Varying a minibinder against a dehydrogenase/reductase

The target is dehydrogenase/reductase SDR family member 4-like protein, from Eumetazoa.

Target sequence: MDPLTKTEESVFDKIFEINVKSAFLMTKLLVPLMERRKGDKSIVYISSIAGYQIMPAIATYSVSKTALLGLTKAVALNCMIRVNCVCPGIIKTKFSQVLWQNDSFQDGFGSMALIDRVGESNEISSLVTFLVSEEASYITGESFVAAGGIYSRL

Starting minibinder: MNAPYILKRNGGSYAVVADPNSNPEFPANGEDGMVAVKLAWSDEATGDEEARERFLARAREALEEYIDDPELVDEVVRILREVLERL

Modelled complex:
Amino acid sequence: MDPLTKTEESVFDKIFEINVKSAFLMTKLLVPLMERRKGDKSIVYISSIAGYQIMPAIATYSVSKTALLGLTKAVALNCMIRVNCVCPGIIKTKFSQVLWQNDSFQDGFGSMALIDRVGESNEISSLVTFLVSEEASYITGESFVAAGGIYSRL
Amino acid sequence: MNAPYILKRNGGSYAVVADPNSNPEFPANGEDGMVAVKLAWSDEATGDEEARERFLARAREALEEYIDDPELVDEVVRILREVLERL
Repeated sequence: MDPLTKTEESVFDKIFEINVKSAFLMTKLLVPLMERRKGDKSIVYISSIAGYQIMPAIATYSVSKTALLGLTKAVALNCMIRVNCVCPGIIKTKFSQVLWQNDSFQDGFGSMALIDRVGESNEISSLVTFLVSEEASYITGESFVAAGGIYSRL
Repeated sequence: MNAPYILKRNGGSYAVVADPNSNPEFPANGEDGMVAVKLAWSDEATGDEEARERFLARAREALEEYIDDPELVDEVVRILREVLERL
């Protein structure tokens, strides 16, 4: 796993490049294009419940996902485009299969979530679909947790 | 795939979803014109120039399925390339 005090600098840098710098660059380069066009325009970042509940075994990843919460606010304040963030819990995917099949993780997960299962991809995409729609026209600068009731914040 | 990008084209609206490191099983097609572009930042996307261009060609094909504006597709693909080159 990846406790912060044992993370190599190159690994830290790469995680931040992929999770934070990429989101910043995509935003920086896309916002001028989006502002030139008519219609409702929005951006959704995908963070994680780990951005709220730091998970020691993936500490650097968790910190990078917390950074996206701040980026959401910063971009919403600085452009005419609605910008929101979705924070999923553990979602059943090929990538996450190794994680949620681990016995140690299963024990911890069972004590944290109110809905006693991992989520499905469509349970996240439905929220994203709403946030980018005109029905969310009064919603910007917000972070939304979809994590089966795992504690995040009030 | 670590970075699905969603561009919505419904009534002239455009949205981008950047997910660099999760949800590789994110549905490719949302309802009502939602475009969920399932793109991978895999080793192929971060590899040499040939691997990067194969990734971008797949991204273009996915975008073209749902976006009628070839100039917009060109601009988005150019932006994707620039981001990859700067990572």

Every structure and binding outcome here comes from computation, and none has been measured.

What does S13L, in the binder's second strand, do to binding? Predicted binding improves, and this design becomes the current lead. Ser13 hydrogen-bonds to the backbone of target Asp40, whereas Leu13 pairs with it backbone to backbone. The pose also shifts: binder Asn2 and Tyr14 gain contacts with target Ser22 and Asp40, while binder Val16 and Val17 lose their packing against target Leu30 and Ile46. The benefit may come from this resettling as a whole.

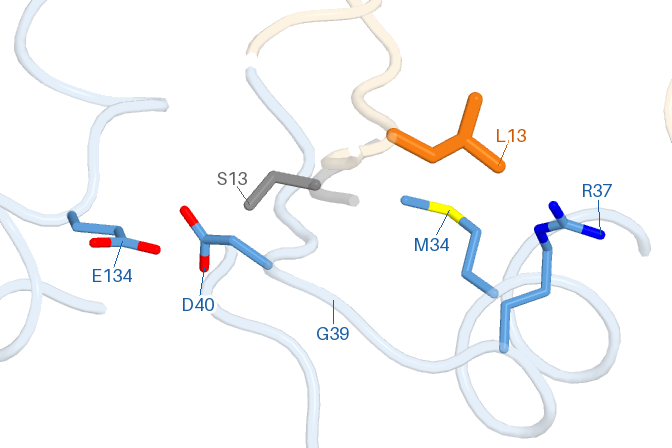
S13L near target Met34, Arg37 and Asp40, with the old side chain gray, the new one orange and target residues blue. Each close-up shows one of several predicted models, with close polar atoms joined by dashes; the text counts only contacts that most of the models share.

Is it true that V83D strengthens binding? No, predicted binding gets far weaker. Val83, in the binder's third helix, rests against target Leu25 and Met26. With aspartate there, no reliable bound structure emerges, plausibly because burying a charge against two oily side chains is costly.

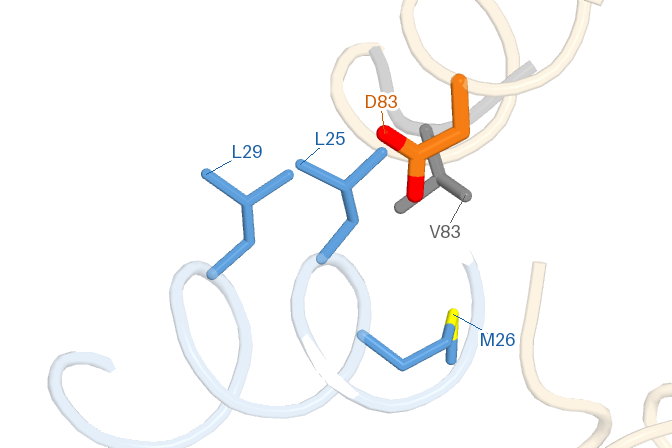
V83D laid onto the earlier design's pose, beside target Leu25, Met26 and Leu29.

Will L72D let the binder engage the target more strongly? No, less strongly, according to the prediction. Leu72, also in the third helix, lies against target Leu33 and Arg37. Aspartate forms a salt bridge to Arg37, but binder Asp69 loses its own bridge to that arginine, and binder Ile79 comes off target Leu33. The change seems to trade one charge pair for another while giving up hydrophobic contact.

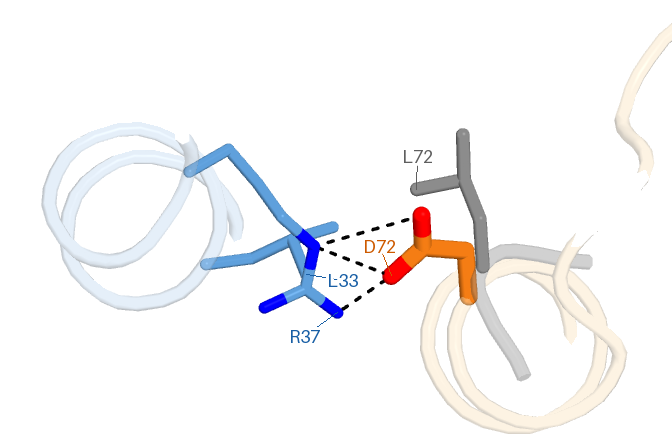
L72D with target Leu33 and Arg37.

Are N2L, D19F and L87Q together positive, negative or null for affinity? Negative, as modelled. All three sit in binder loops. Asn2 hydrogen-bonds to target Ile18 and Ser22, and Leu87 touches target Glu17, Lys21, Ser22 and Leu25; neither replacement holds a steady contact. Asp19 forms a salt bridge with target Lys65, while Phe19 meets target Met26 and Leu30 in a different pose. No single change can be blamed.

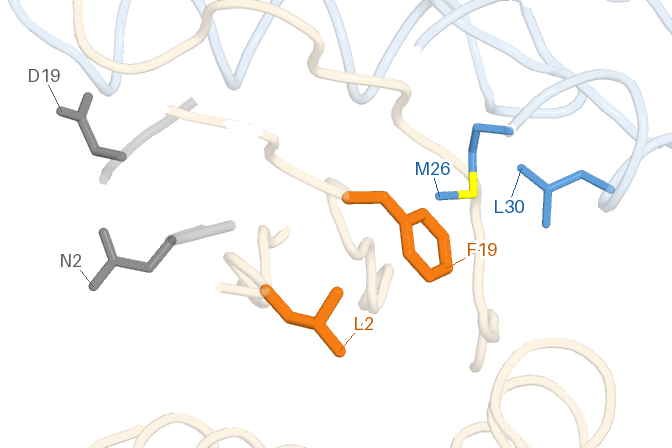
D19F and N2L with target Met26 and Leu30, the old binder laid onto the new pose.

Does binding go down after G47E? No, it is predicted to rise sharply, and this design takes the lead. Gly47, in the binder's first helix, has no lasting target contact. Glu47 just grazes target Lys14, and binder Pro24 gains packing against target Ile46. Opposite charges may help, and glutamate suits a helix better than glycine, but these modest contacts do not explain so large a gain.

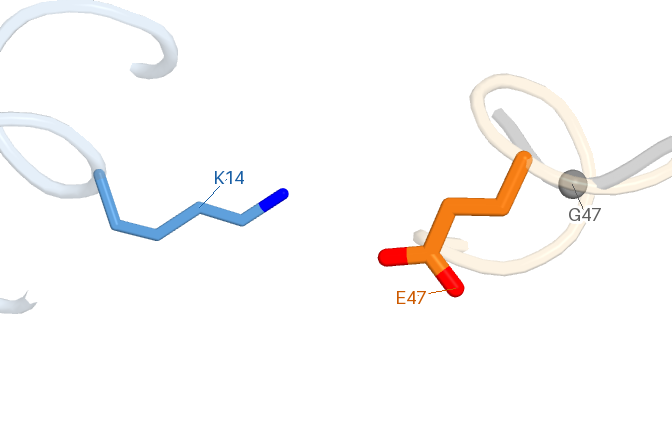
G47E with target Lys14.

How does Y14L affect binding? Computed binding suffers. Tyr14, in the second strand, nestles against target Asp40, Lys41, Ser42 and Val132 and hydrogen-bonds to Asp40. Leucine keeps those neighbours but has no hydroxyl to offer. The lost hydrogen bond is a likely cause, and new contacts elsewhere, such as binder Thr46 with target Lys14, do not make up the difference.

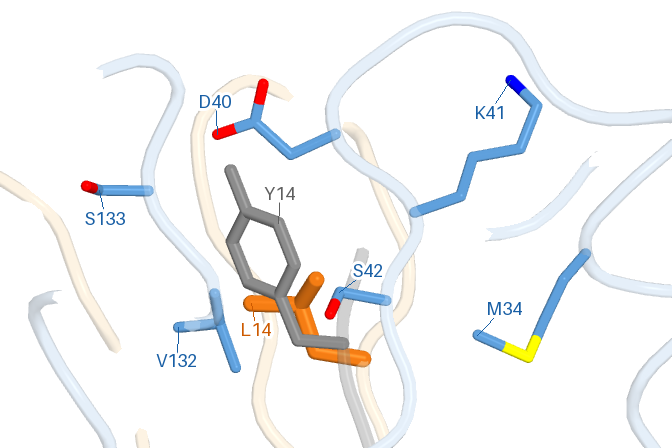
Y14L among target Asp40, Lys41, Ser42 and Val132.

Do S22Y, F26S and E82W together strengthen binding? No, it is predicted to get far weaker. In a binder loop, Ser22 hydrogen-bonds to the backbone of target Ser47, whereas Tyr22 leans on target Ile124. Phe26 covers target Ser125 and Val128, but its serine replacement scarcely reaches Ser125. In the third helix, Trp82 keeps the contact with target Leu29 and adds Leu25. Binder Pro24, Glu25 and Ile79 also lose contacts. A disturbed loop could be responsible, though this design cannot separate the changes.

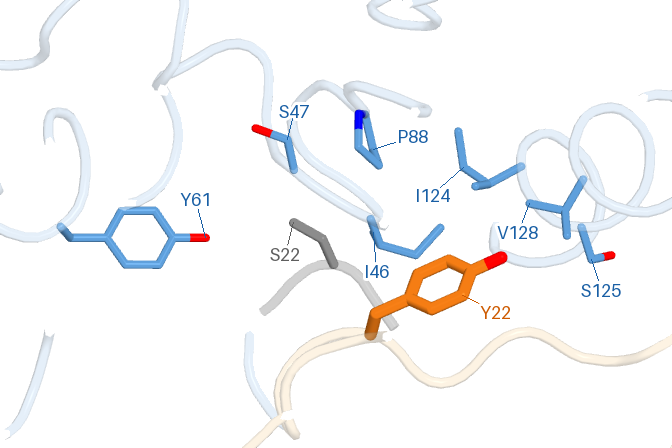
S22Y near target Ile46, Ser47 and Ile124.

Will N23A give the binder a firmer hold? No, the modelled hold is about as firm, so the current lead stays. Loop residue Asn23 only brushes target Thr93 and Ser121, and alanine makes no steady contact. There appears to be little to lose here.

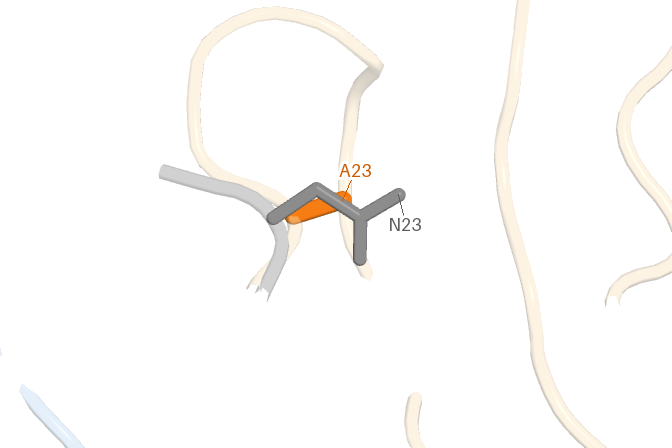
N23A, with no target residue close enough to draw.

How does A15V rate for affinity? Null, going by the prediction, and the change is not kept. Binder Ala15 pairs through its backbone with target Ser42 and Val44. Valine preserves that pairing and adds contact with target Leu30 and Met34. This suggests that the backbone does the important work at this strand position.

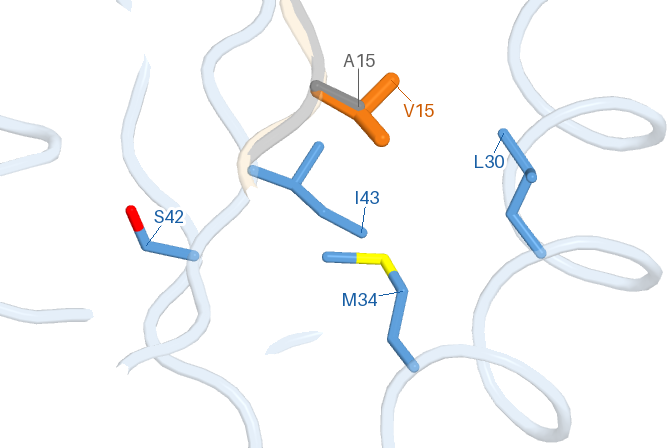
A15V with target Leu30, Met34, Ser42 and Ile43.

Does binding drop with L13Y? Yes, predicted binding drops a long way. Binder Leu13 shares a backbone hydrogen bond with target Asp40, while Tyr13 merely skims target Met34, Asp40, Lys41 and Ser42. Binder Thr46 gains a hydrogen bond to target Lys14, and binder Leu87 leaves target Leu25. Serine and leucine both reach the Asp40 backbone, so the aromatic ring may be too bulky to let the strand settle.

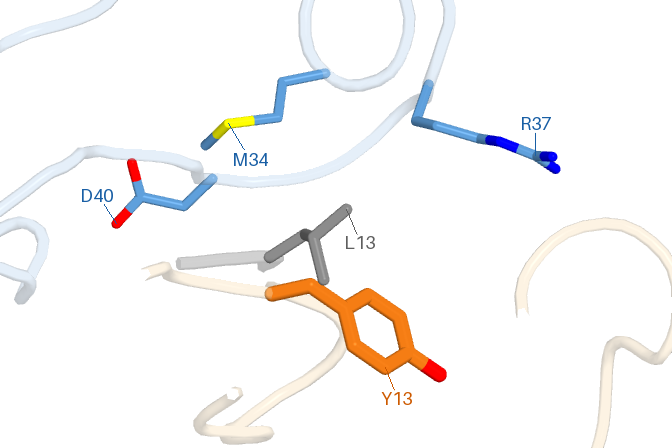
L13Y with target Met34, Arg37 and Asp40.

What is the effect of V17L? Modelled binding improves, making this the current lead. Both residues pair the second strand with the backbone of target Val44 and Ile46. Valine's side chain touches target Ala23 and Tyr45, while leucine's reaches Met26, Ile43 and Tyr45, perhaps filling this hydrophobic space better. Binder Met1 also gains contacts with target Ile18, Asn19 and Ser22, which may contribute.

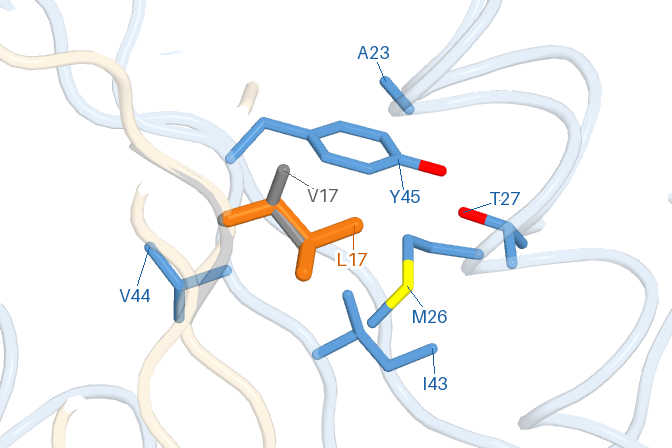
V17L among target Ala23, Met26, Ile43 and Tyr45.

Is it true that P4L, L7I and N23A together tighten binding? Yes, predicted binding improves, and all three are carried forward. In the first strand, Pro4 sits against target Met26, whereas Leu4 only grazes Met26 and Leu30. Position 7 stays in faint contact with target Val132. Binder Asn23 has no steady partner in the current lead, but Ala23 tucks against target Ile91 and Ile124. Nearby, binder Arg9 gains a hydrogen bond to the backbone of target Val132 as binder Tyr14 loses one. Since N23A alone is neutral in an earlier design, the credit stays with the combination.

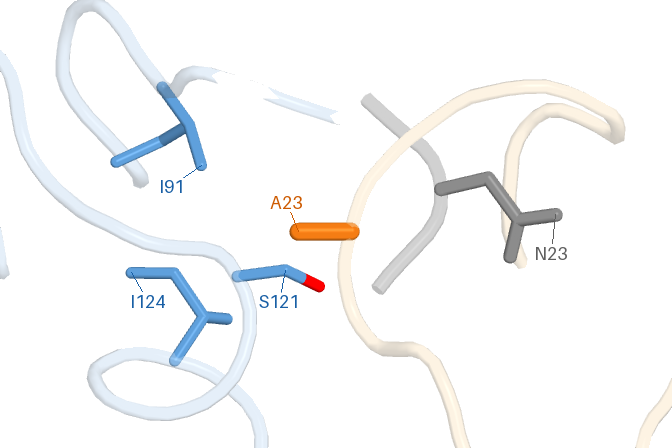
N23A with target Ile91, Ser121 and Ile124.

Will E82W on its own make the binder engage more strongly? No, about as strongly in the prediction, and the current lead stands. Glu82 touches target Leu29, and tryptophan spreads across Leu25, Lys28 and Leu29. However, binder Arg86 and Leu87 both lose contact with target Leu25, so the large ring may simply take over from its neighbours.

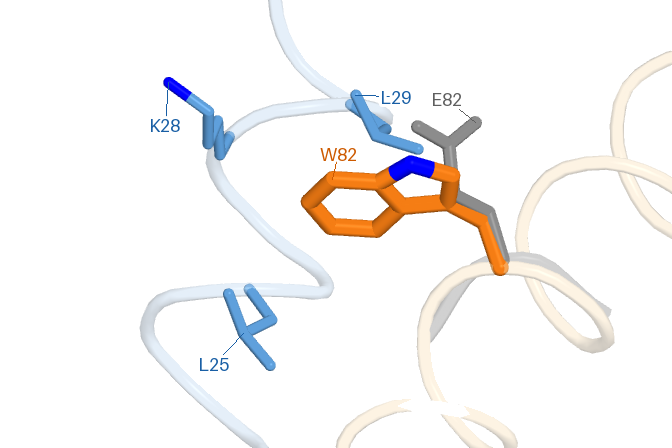
E82W with target Leu25, Lys28 and Leu29.

Is E82D a plus, a minus or neither for affinity? Neither, as computed, so glutamate stays. The shorter acid still rests on target Leu29. Together with the tryptophan result, this suggests that binder position 82 is undemanding about size.

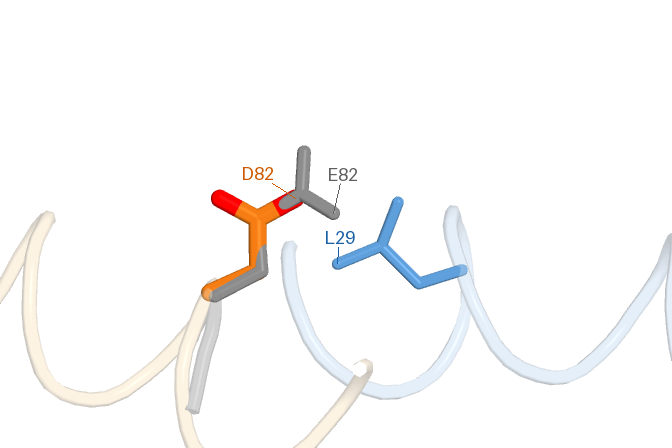
E82D with target Leu29.

Does binding fall after A15Y? No, it is expected to stay level, and alanine is retained. Like valine, tyrosine keeps the backbone bonds to target Ser42 and Val44 and adds contact with Leu30 and Met34. Binder Ile7 settles against target Val132, and binder Lys8 is no longer close to the like charge of target Arg37, but binder Val16 loses target Val128. Again, a larger side chain here brings no evident benefit.

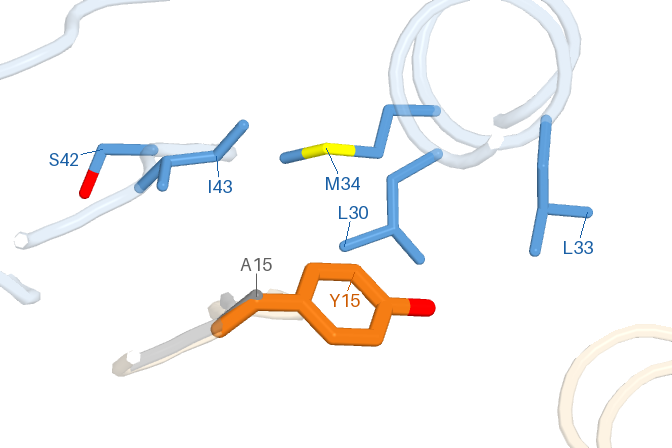
A15Y near target Leu30, Leu33, Met34 and Ser42.

What does D43E do to binding? Predicted binding is essentially unaltered, and the change is left out. In the first helix, Asp43 lies against target Lys14, while the longer glutamate meets target Ile18 instead. One contact apparently substitutes for the other.

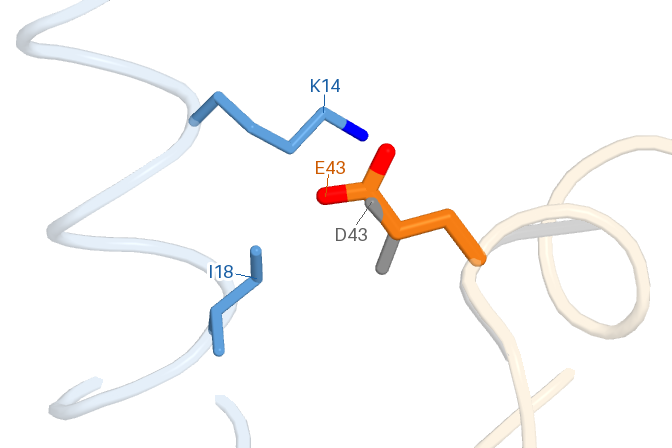
D43E with target Lys14 and Ile18.

The best design overall carries P4L, L7I, S13L, V17L, N23A and G47E. It is predicted to bind far better than the start, with a confidently modelled interface.

Final sequence: MNALYIIKRNGGLYAVLADPNSAPEFPANGEDGMVAVKLAWSDEATEDEEARERFLARAREALEEYIDDPELVDEVVRILREVLERL

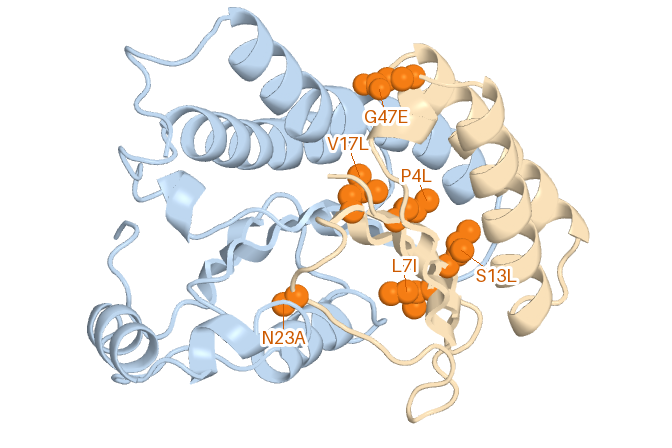
The whole final complex, with the target pale blue, the binder pale orange and side chains that differ from the start as orange spheres.

Against this target, the predictions favor a binder strand that pairs through positions 13, 15 and 17 with the target backbone from Asp40 to Ile46. Leucine is preferred at 13 and 17, and a hydrogen-bonding tyrosine at 14. They also favor a hydrophobic face on the third helix, where binder Leu72, Ile79 and Val83 cover target Leu25, Met26, Leu29, Leu30 and Leu33. Glutamate is strongly preferred over glycine at binder position 47, and in the final model it forms a salt bridge with target Lys14.

The support for binder Leu4, Ile7 and Ala23, and for keeping Asn2, Asp19, Ser22, Phe26 and Leu87, comes only from grouped changes. Binder positions 15, 43 and 82 tolerate the single replacements tried. What the predictions discourage is aspartate at 72 or 83, a bulky tyrosine at 13, and trading Tyr14 for leucine.